# Reshaping a minibinder for MutT

The binder covers a varied surface of its target, the DNA mismatch repair protein MutT from Chloroflexota. One part consists of strands bearing aromatic and aliphatic side chains. The other is built from helical stretches rich in charged residues, together with an adjoining loop.

Target sequence: MVLRHTLCGAEVVLCYRQRENLWALPKGTPEPGESREETARREVTEESGLEVESGPSIGETRYSFVRNGYLYEKVVYFYLMSTTGGDTGLHDEEFDLVEWVPVDQAIEQLTFKNESRIVEKALPLAEERCPG

Starting minibinder, 94 residues: ERIYKVKKMKKFRIENFDDAKKILKKLGLSYDEEDEFYSSFKRLENNPLRLGISPAFLAEDDNGEEYYIYFERDKDENGKPRLYLYIAEVEEVQ

In silico complex, binder last:
């Protein structure tokens, strides 16, 4: 999860996939030899177009979906991250749109409540890094 | 990271969320995540741009057998939107 502080408050990066009408946090599948943090950082960079610095663990989510006669069940681990460069316009082709969204709006806009809870869990952590 | 093969699939045409609840009740299926299941339906129903499939949710029958339930929206030949409830029986792939 990538978060930034603006004059109007905190914003997070959301990804949109039109085919499924899906608003999601950037996330993905581990590659062999990757730690959970390395996977999260690589997927965020690939999916969002942003260069990022990793911070504390936020938590995990579980997902199920049916595609092509199979059911997939995944566990995803999230880390609080900040941008060090890049541009959301450089996102990969997996998503149709990647944008910064105010955290209050993101909580309502995310398709899955378990990802909304990740954003909520991140707020105290983000305040500790940028109080006041 | 588990993958399950769909053994059997039941597909029901529905007009609204209440239709889905009636079908599940008739089949003796219960599920927890009701807020998420309902939100998943509403997001699919309310999107003027979307044909597609919702996330899947775990359900159980009275014998403890597990099923996955989800929605689809498509269009008929005349462009009229259609909604479906799917109920999938799965088996783990080795």
């Amino acid at each position: 999860m990538v978060l930034r502080h603006t004059l109007c408050g905190a914003e997070v990066v959301l990804c949109y996939r039109q085919r499924e009408n899906l608003w999601a946090l950037p996330k993905g599948t581990p590659e062999p030899g990757e730690s959970r943090e390395e996977t999260a950082r690589r997927e965020v960079t690939e999916e969002s177009g942003l260069e990022v610095e990793s911070g504390p663990s936020i938590g995990e989510t579980r997902y199920s979906f049916v595609r092509n006669g199979y059911l997939y069940e995944k566990v995803v681990y999230f880390y609080l991250m900040s941008t060090t460069g890049g541009d959301t316009g450089l996102h990969d082709e997996e998503f149709d749109l990647v944008e910064w969204v105010p955290v209050d709006q993101a909580i309502e806009q995310l398709t899955f409540k378990n990802e909304s809870r990740i954003v909520e869990k991140a707020l105290p952590l983000a305040e500790e890094r940028c109080p006041g | 990271e588990r993958i399950y093969k769909v053994k059997k699939m039941k597909k029901f045409r529905i007009e609204n969320f209440d239709d889905a609840k009636k079908i599940l009740k008739k089949l003796g299926l219960s599920y927890d995540e009701e807020d998420e299941f309902y939100s998943s339906f509403k997001r699919l129903e309310n999107n003027p741009l979307r044909l597609g499939i919702s996330p899947a949710f775990l359900a159980e029958d009275d014998n403890g057998e597990e099923y996955y339930i989800y929605f689809e929206r498509d269009k008929d030949e005349n462009g009229k939107p259609r909604l479906y409830l799917y109920i999938a029986e799965v088996e783990e792939v080795q």

All structures and outcomes here are computed rather than measured, with each change in binding reflecting how a model judges the predicted interface. Each candidate makes a single replacement in the best design so far, called the incumbent, and is compared with it.

## E1->Y

Binder E1, in the opening loop, grazes target E73 and K74. Does E1->Y favour or disfavour binding?

Prediction: It disfavours binding, and E1 stays.

The candidate cannot be placed reliably on the target, so there are no contacts to explain the loss.

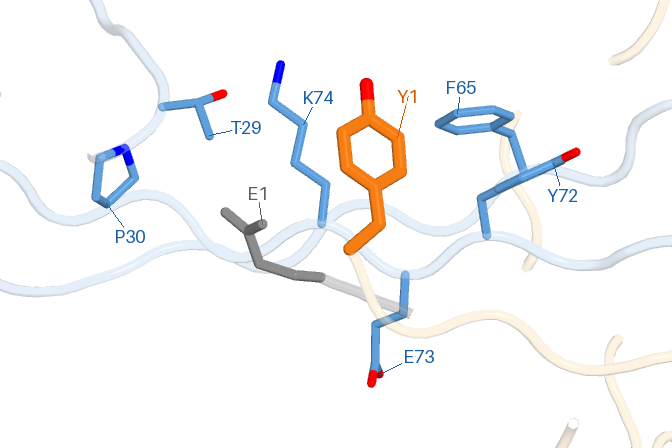
E1->Y is shown with the old side chain in gray, the new in orange, and target T29, P30, F65, Y72, E73 and K74 in blue. Only one of the repeated predictions is pictured each time, with dashes for its possible hydrogen bonds; the discussion ignores those that don't recur across predictions.

## D35->N

Binder D35, in the second helix, lightly touches target K113. Does D35->N improve binding?

Prediction: No, it is roughly neutral, and D35 stays.

Asparagine keeps the shape, drops the charge and finds no lasting partner. Any attraction to target K113 probably contributes little.

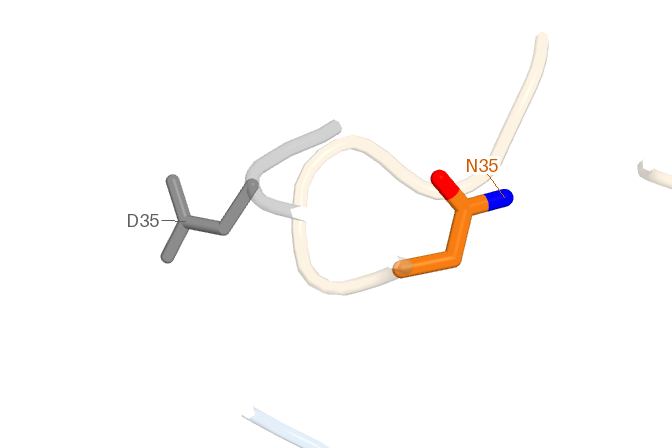
D35->N is shown with the old binder overlaid on the new pose and no target residue near enough to draw.

## Y68->F

Binder Y68, in the third strand, rests against target S64 and L71. True or false: would Y68->F outperform the incumbent?

Prediction: False, the two would tie. Y68 is retained.

Phenylalanine keeps the contact with target L71 but loses S64, suggesting that the tyrosine hydroxyl is dispensable.

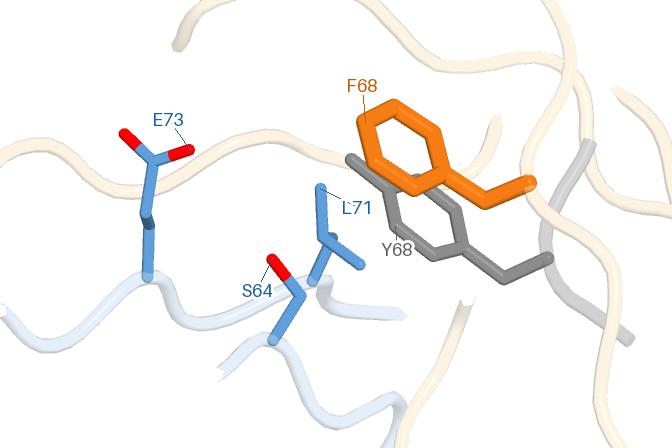
Y68->F appears beside target S64, L71 and E73.

## N47->H

Binder N47 sits in a loop without a consistent target partner. Where does N47->H land relative to the incumbent?

Prediction: On par, so it is not adopted.

Histidine brushes target N21, while binder Y68 loses contact with target S64. Both changes may be too small to matter.

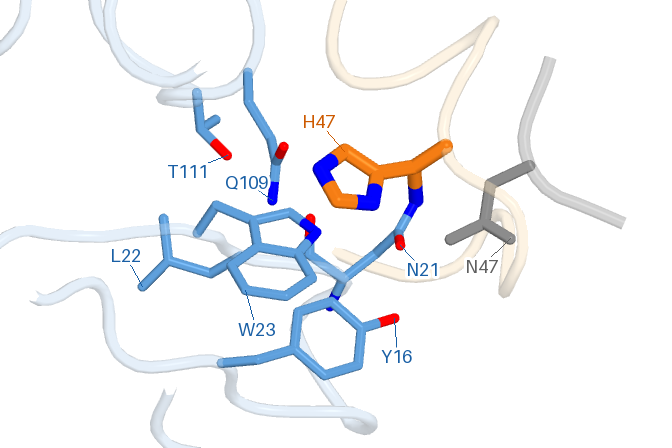
N47->H is drawn with target residues including N21, L22, W23 and T111.

## V6->I

Binder V6, in the first strand, shares a backbone hydrogen bond with target G69 and lies against target G69 and Y70. Does V6->I favour or disfavour binding?

Prediction: It does neither, and V6 remains.

Isoleucine preserves these contacts and also reaches target V66. The backbone pairing, which either branched residue supports, probably matters more than the extra carbon.

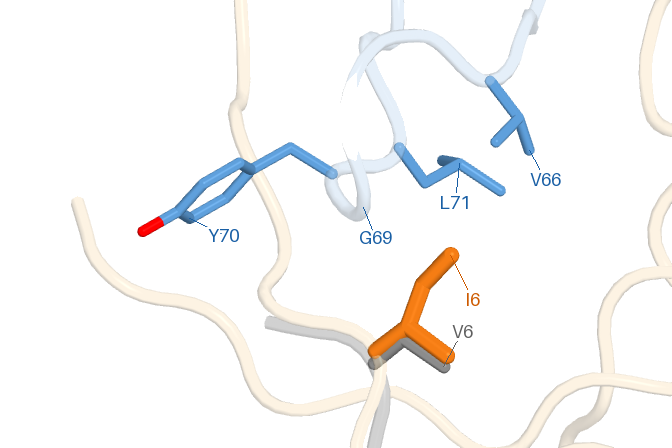
V6->I is overlaid near target V66, G69, Y70 and L71.

## D35->P

Binder D35 makes only glancing contact with target K113 from the second helix. Does D35->P improve binding?

Prediction: No, binding is about the same, and the incumbent stands.

Proline makes no persistent target contact, though binder V90 now meets target L71. As with asparagine, removing this acid seems to cost little.

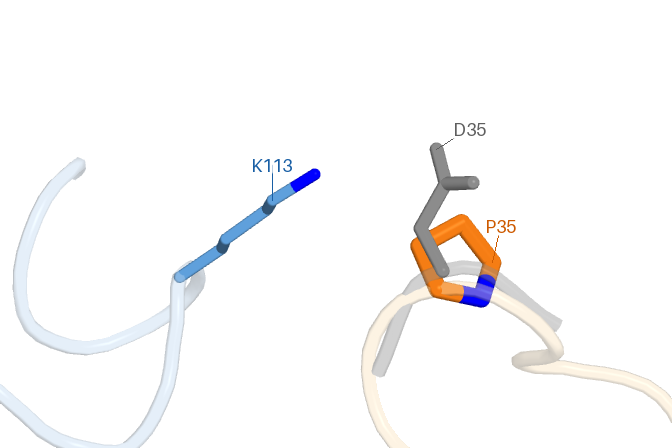
D35->P is shown with target K113.

## I3->D

Binder I3, in the loop before the first strand, leans on target Y70 and Y72. True or false: would I3->D beat the incumbent?

Prediction: True, it would outperform it. I3->D is carried forward.

Aspartate holds no regular contact with the target. Binder R2 also loses its backbone hydrogen bond to target E73, and binder V6 leaves target Y70. These losses do not explain the gain, although a charged residue may suit a position exposed to water.

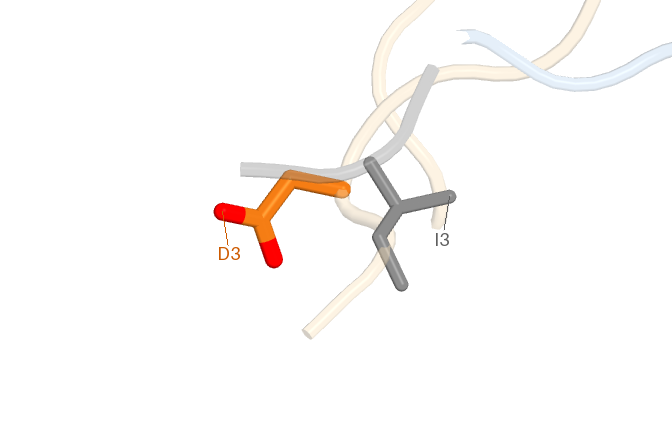
I3->D is shown as an overlay, with no target residue close enough to include.

## R43->N

In the incumbent, binder R43 extends from the second helix to target E20 and F112. Where does R43->N land by comparison?

Prediction: On par, leaving R43 in place.

The shorter asparagine skims target E20, N21 and T111. Binder N47 gains a hydrogen bond to the backbone of target R19, while binder E36 loses contact with target F112. These changes may offset each other.

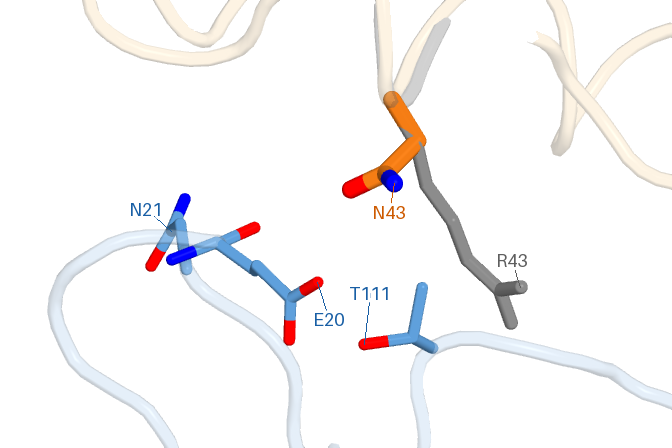
R43->N is overlaid beside target E20, N21 and T111.

## Y4->L

Binder Y4, in the first strand, meets target L71 through packing and a hydrogen bond between backbones. Is Y4->L favourable or unfavourable for binding?

Prediction: Neither, and Y4 is kept.

Leucine maintains both interactions, and binder V93 gains contact with target Y70. Backbone pairing and a nonpolar surface appear sufficient here, with no need for a ring.

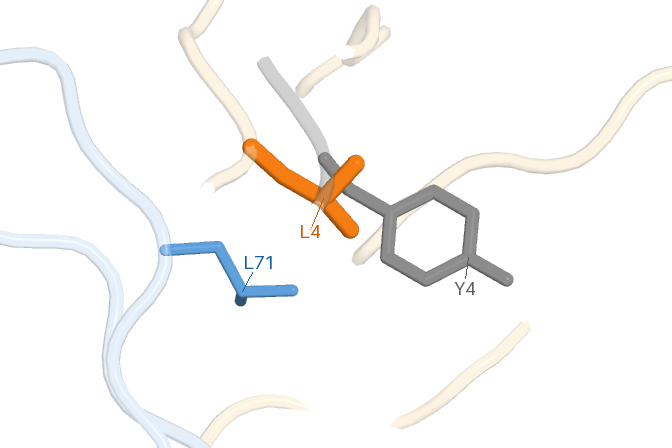
Y4->L appears next to target L71.

## R43->H

Binder R43 lies against target E20 and F112 from its place in the second helix. Does R43->H strengthen binding?

Prediction: No, it is roughly neutral and is not kept.

Histidine contacts target E20 and L22 and hydrogen bonds to the E20 backbone. Together with the asparagine result, this suggests that several polar side chains serve about equally well.

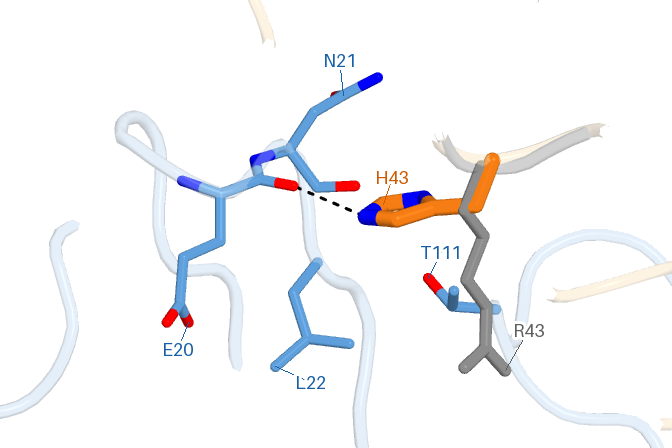
R43->H is overlaid among target E20, N21, L22 and T111.

## M9->V

Binder M9, in the first strand, just reaches target V66. True or false: would M9->V outperform the incumbent?

Prediction: False, they would finish level. M9 stays.

The shorter valine has no consistent target contact, while binder V6 regains target Y70. Position 9 seems peripheral to the interface.

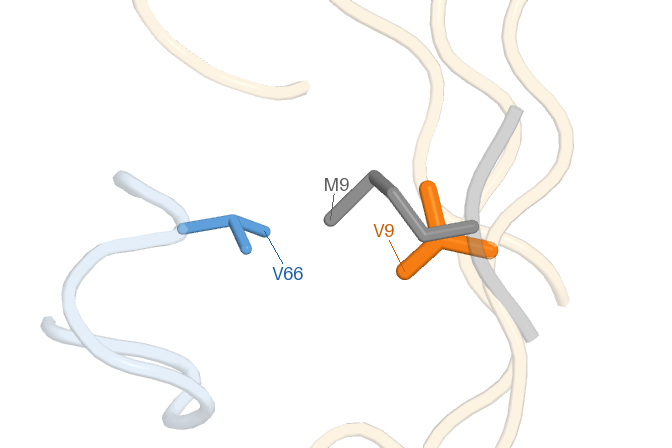
M9->V is drawn with target V66.

## I53->P

Binder I53, in a loop, brushes target F65, V66 and R67. Where does I53->P land relative to the incumbent?

Prediction: Above it. I53->P joins I3->D in the incumbent.

Proline only grazes target F65 and V66, so direct contacts do not account for the gain. Its ring restricts the backbone and may steady the loop that pairs binder A56 with target S64.

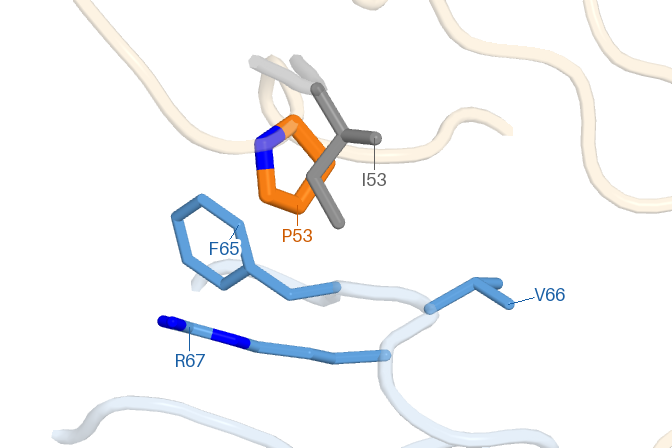
I53->P is shown beside target F65, V66 and R67.

## S39->D

Binder S39, in the second helix, hydrogen bonds to the backbone of target E20. Does S39->D favour or disfavour binding?

Prediction: It disfavours binding, so S39 remains.

Aspartate rests on target F112 instead. Binder D35 gains contact with target K113 and a salt bridge to target R117. Binder E36 reaches target N114 but loses F112 and its hydrogen bond to the K113 backbone, and binder R43 leaves target E20. A carboxylate cannot donate a hydrogen bond as serine's hydroxyl does, which may force a poorer arrangement.

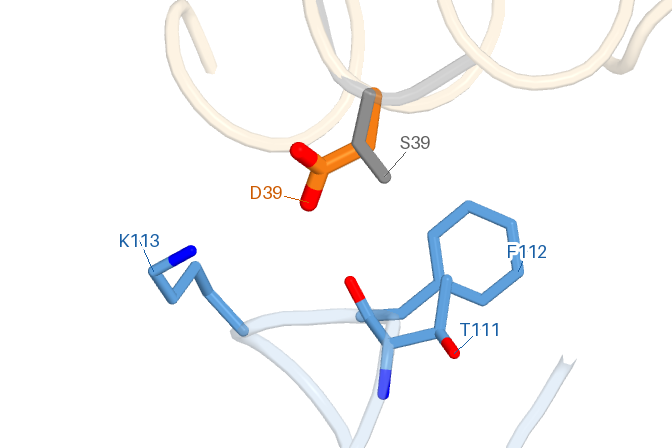
S39->D is overlaid near target T111, F112 and K113.

## P55->M

Binder P55, in a loop, sits against target F65. Does P55->M improve binding?

Prediction: No, it makes little difference, and P55 is retained.

Methionine spreads across target Y63, F65 and F112, and binder A56 also meets target F65. The added nonpolar contact may be offset by the loss of proline's rigidity.

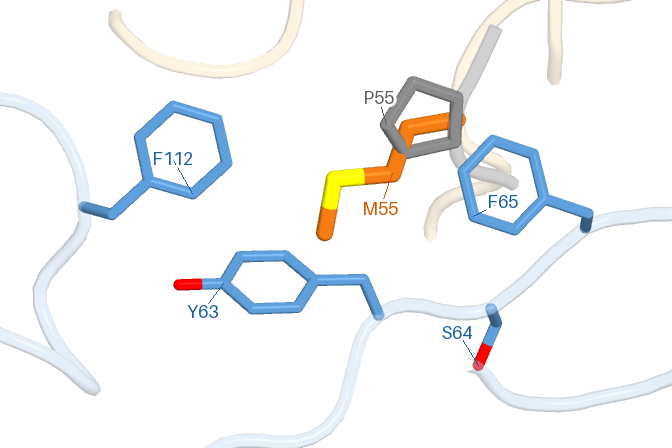
P55->M appears with target Y63, S64, F65 and F112.

## N47->W

Binder loop residue N47 now lightly touches target R17 and E20. True or false: would N47->W surpass the incumbent?

Prediction: False, it would underperform. N47 stays.

Tryptophan settles against target N21, while binder N46 loses its packing against target R19. Since the smaller histidine is tolerated in an earlier incumbent, bulk is a plausible cause.

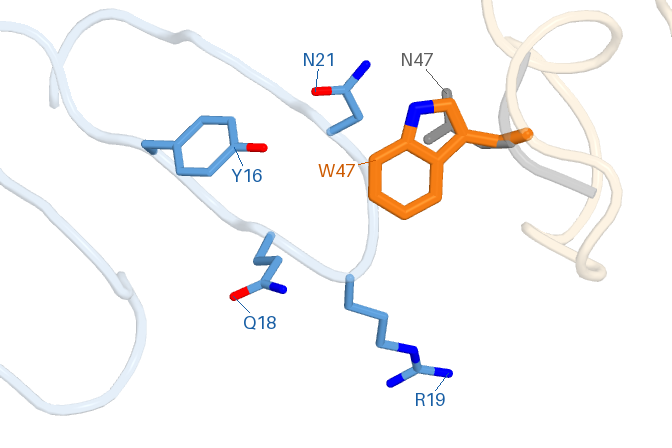
N47->W is overlaid beside target Y16, Q18, R19 and N21.

## E36->D

Binder E36, in the second helix, contacts target T111 and F112 and hydrogen bonds to the backbone of target K113. Where does E36->D stand against the incumbent?

Prediction: Far above it. E36->D is carried forward.

Aspartate nestles against target F112 and K113 and hydrogen bonds to the backbones of target K113 and N114. Binder E33 gains a salt bridge to target R117, and binder S39 now contacts target F112 and bonds to the T111 backbone. Binder N46 loses its hold on target R19.

Backbone NH groups at the start of a helix are good partners for a carboxylate. The shorter acid probably fits this target site more closely, letting its neighbours engage too.

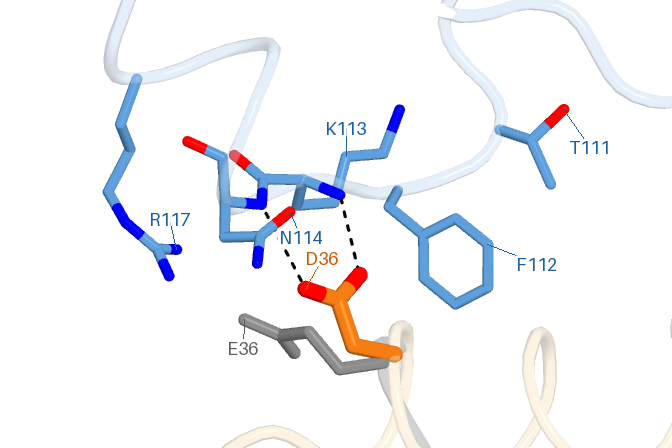
E36->D is overlaid among target T111, F112, K113, N114 and R117.

## N46->D

Binder N46, in the second helix, now rests on target E20 and hydrogen bonds to its backbone. Does N46->D help or hinder binding?

Prediction: It hinders binding, and N46 is kept.

Aspartate only skims target R19 and N21, although binder V90 gains contact with target L71. The likely cost is trading an amide donor for a negative charge near the acidic target E20.

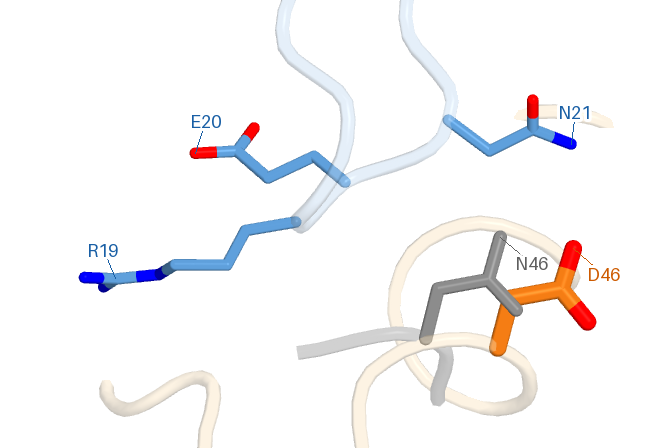
N46->D is drawn with target R19, E20 and N21.

## N47->D

Binder loop residue N47 now lies against target R19 and E20, with a hydrogen bond to the latter. Does N47->D improve binding?

Prediction: No, it is about neutral, and the incumbent stands.

Aspartate still contacts both residues, forming a salt bridge with target R19 but bringing its charge near that of target E20. Attraction and repulsion plausibly cancel.

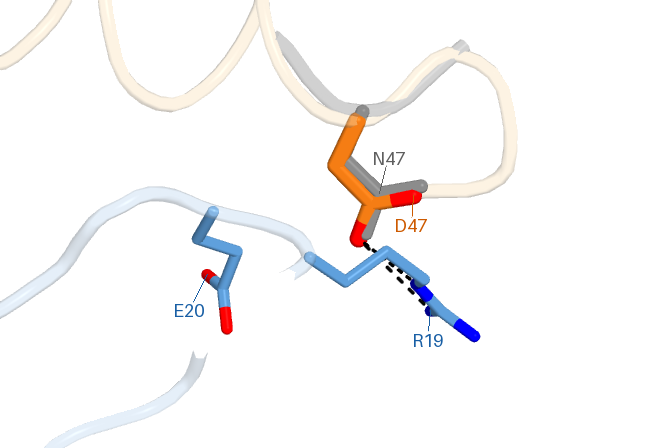
N47->D appears beside target R19 and E20.

## A56->Y

Binder A56, in a loop, sits against target S64, and their backbones share a hydrogen bond. True or false: would A56->Y outperform the incumbent?

Prediction: False, it would fall far below it. A56 stays.

No dependable bound arrangement emerges, so the cause is uncertain. A large ring may not fit where the backbones approach so closely.

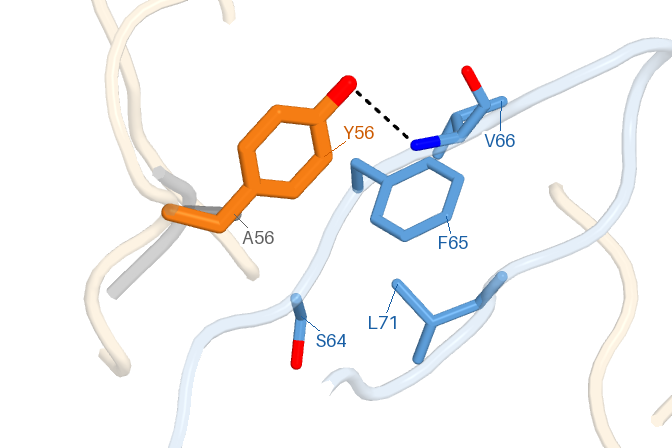
A56->Y is shown with target S64, F65, V66 and L71.

## I3->D, I53->P and E36->D together

The best design carries these three replacements. It is predicted to bind far better than the start, and its interface is modelled with confidence.

Final sequence: ERDYKVKKMKKFRIENFDDAKKILKKLGLSYDEEDDFYSSFKRLENNPLRLGPSPAFLAEDDNGEEYYIYFERDKDENGKPRLYLYIAEVEEVQ

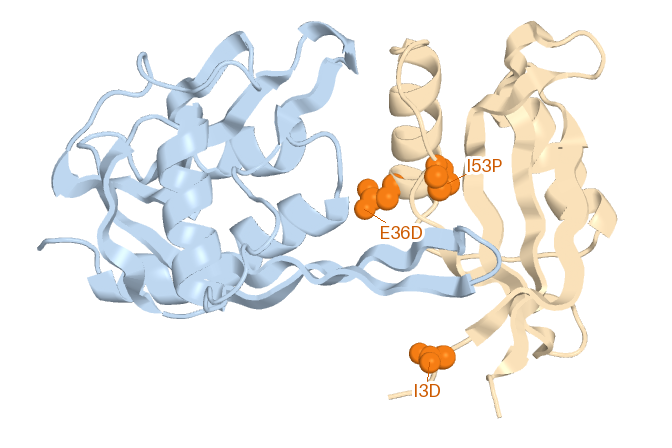
The whole final complex shows the target in pale blue and the binder in pale orange, with the side chains from I3->D, I53->P and E36->D as orange spheres.

## What this target wants from a binder

Along the target's strands, the predictions favour backbone pairing: binder Y4 with target L71, binder V6 with target G69, and binder A56 with target S64. Position 4 accepts tyrosine or leucine and position 6 valine or isoleucine, while 56 is probably best kept small. Binder P55, Y68 and Y70 supply surrounding packing. Extra nonpolar contact at binder 6 or 55 brings no predicted benefit.

On the polar side, the predictions most strongly favour a short acid at binder 36, facing the backbone of target K113 and N114, with binder E33 pairing with target R117. They also favour neutral hydrogen bond donors at binder 39 and 46, which meet the backbones of target T111 and E20. Binder 43 and 47 tolerate several polar residues. Aspartate at binder 3 and proline at 53 are preferred despite having little or no target contact.

The predictions argue against aspartate at binder 39 or 46, tryptophan at 47, and tyrosine at 1 or, above all, at 56.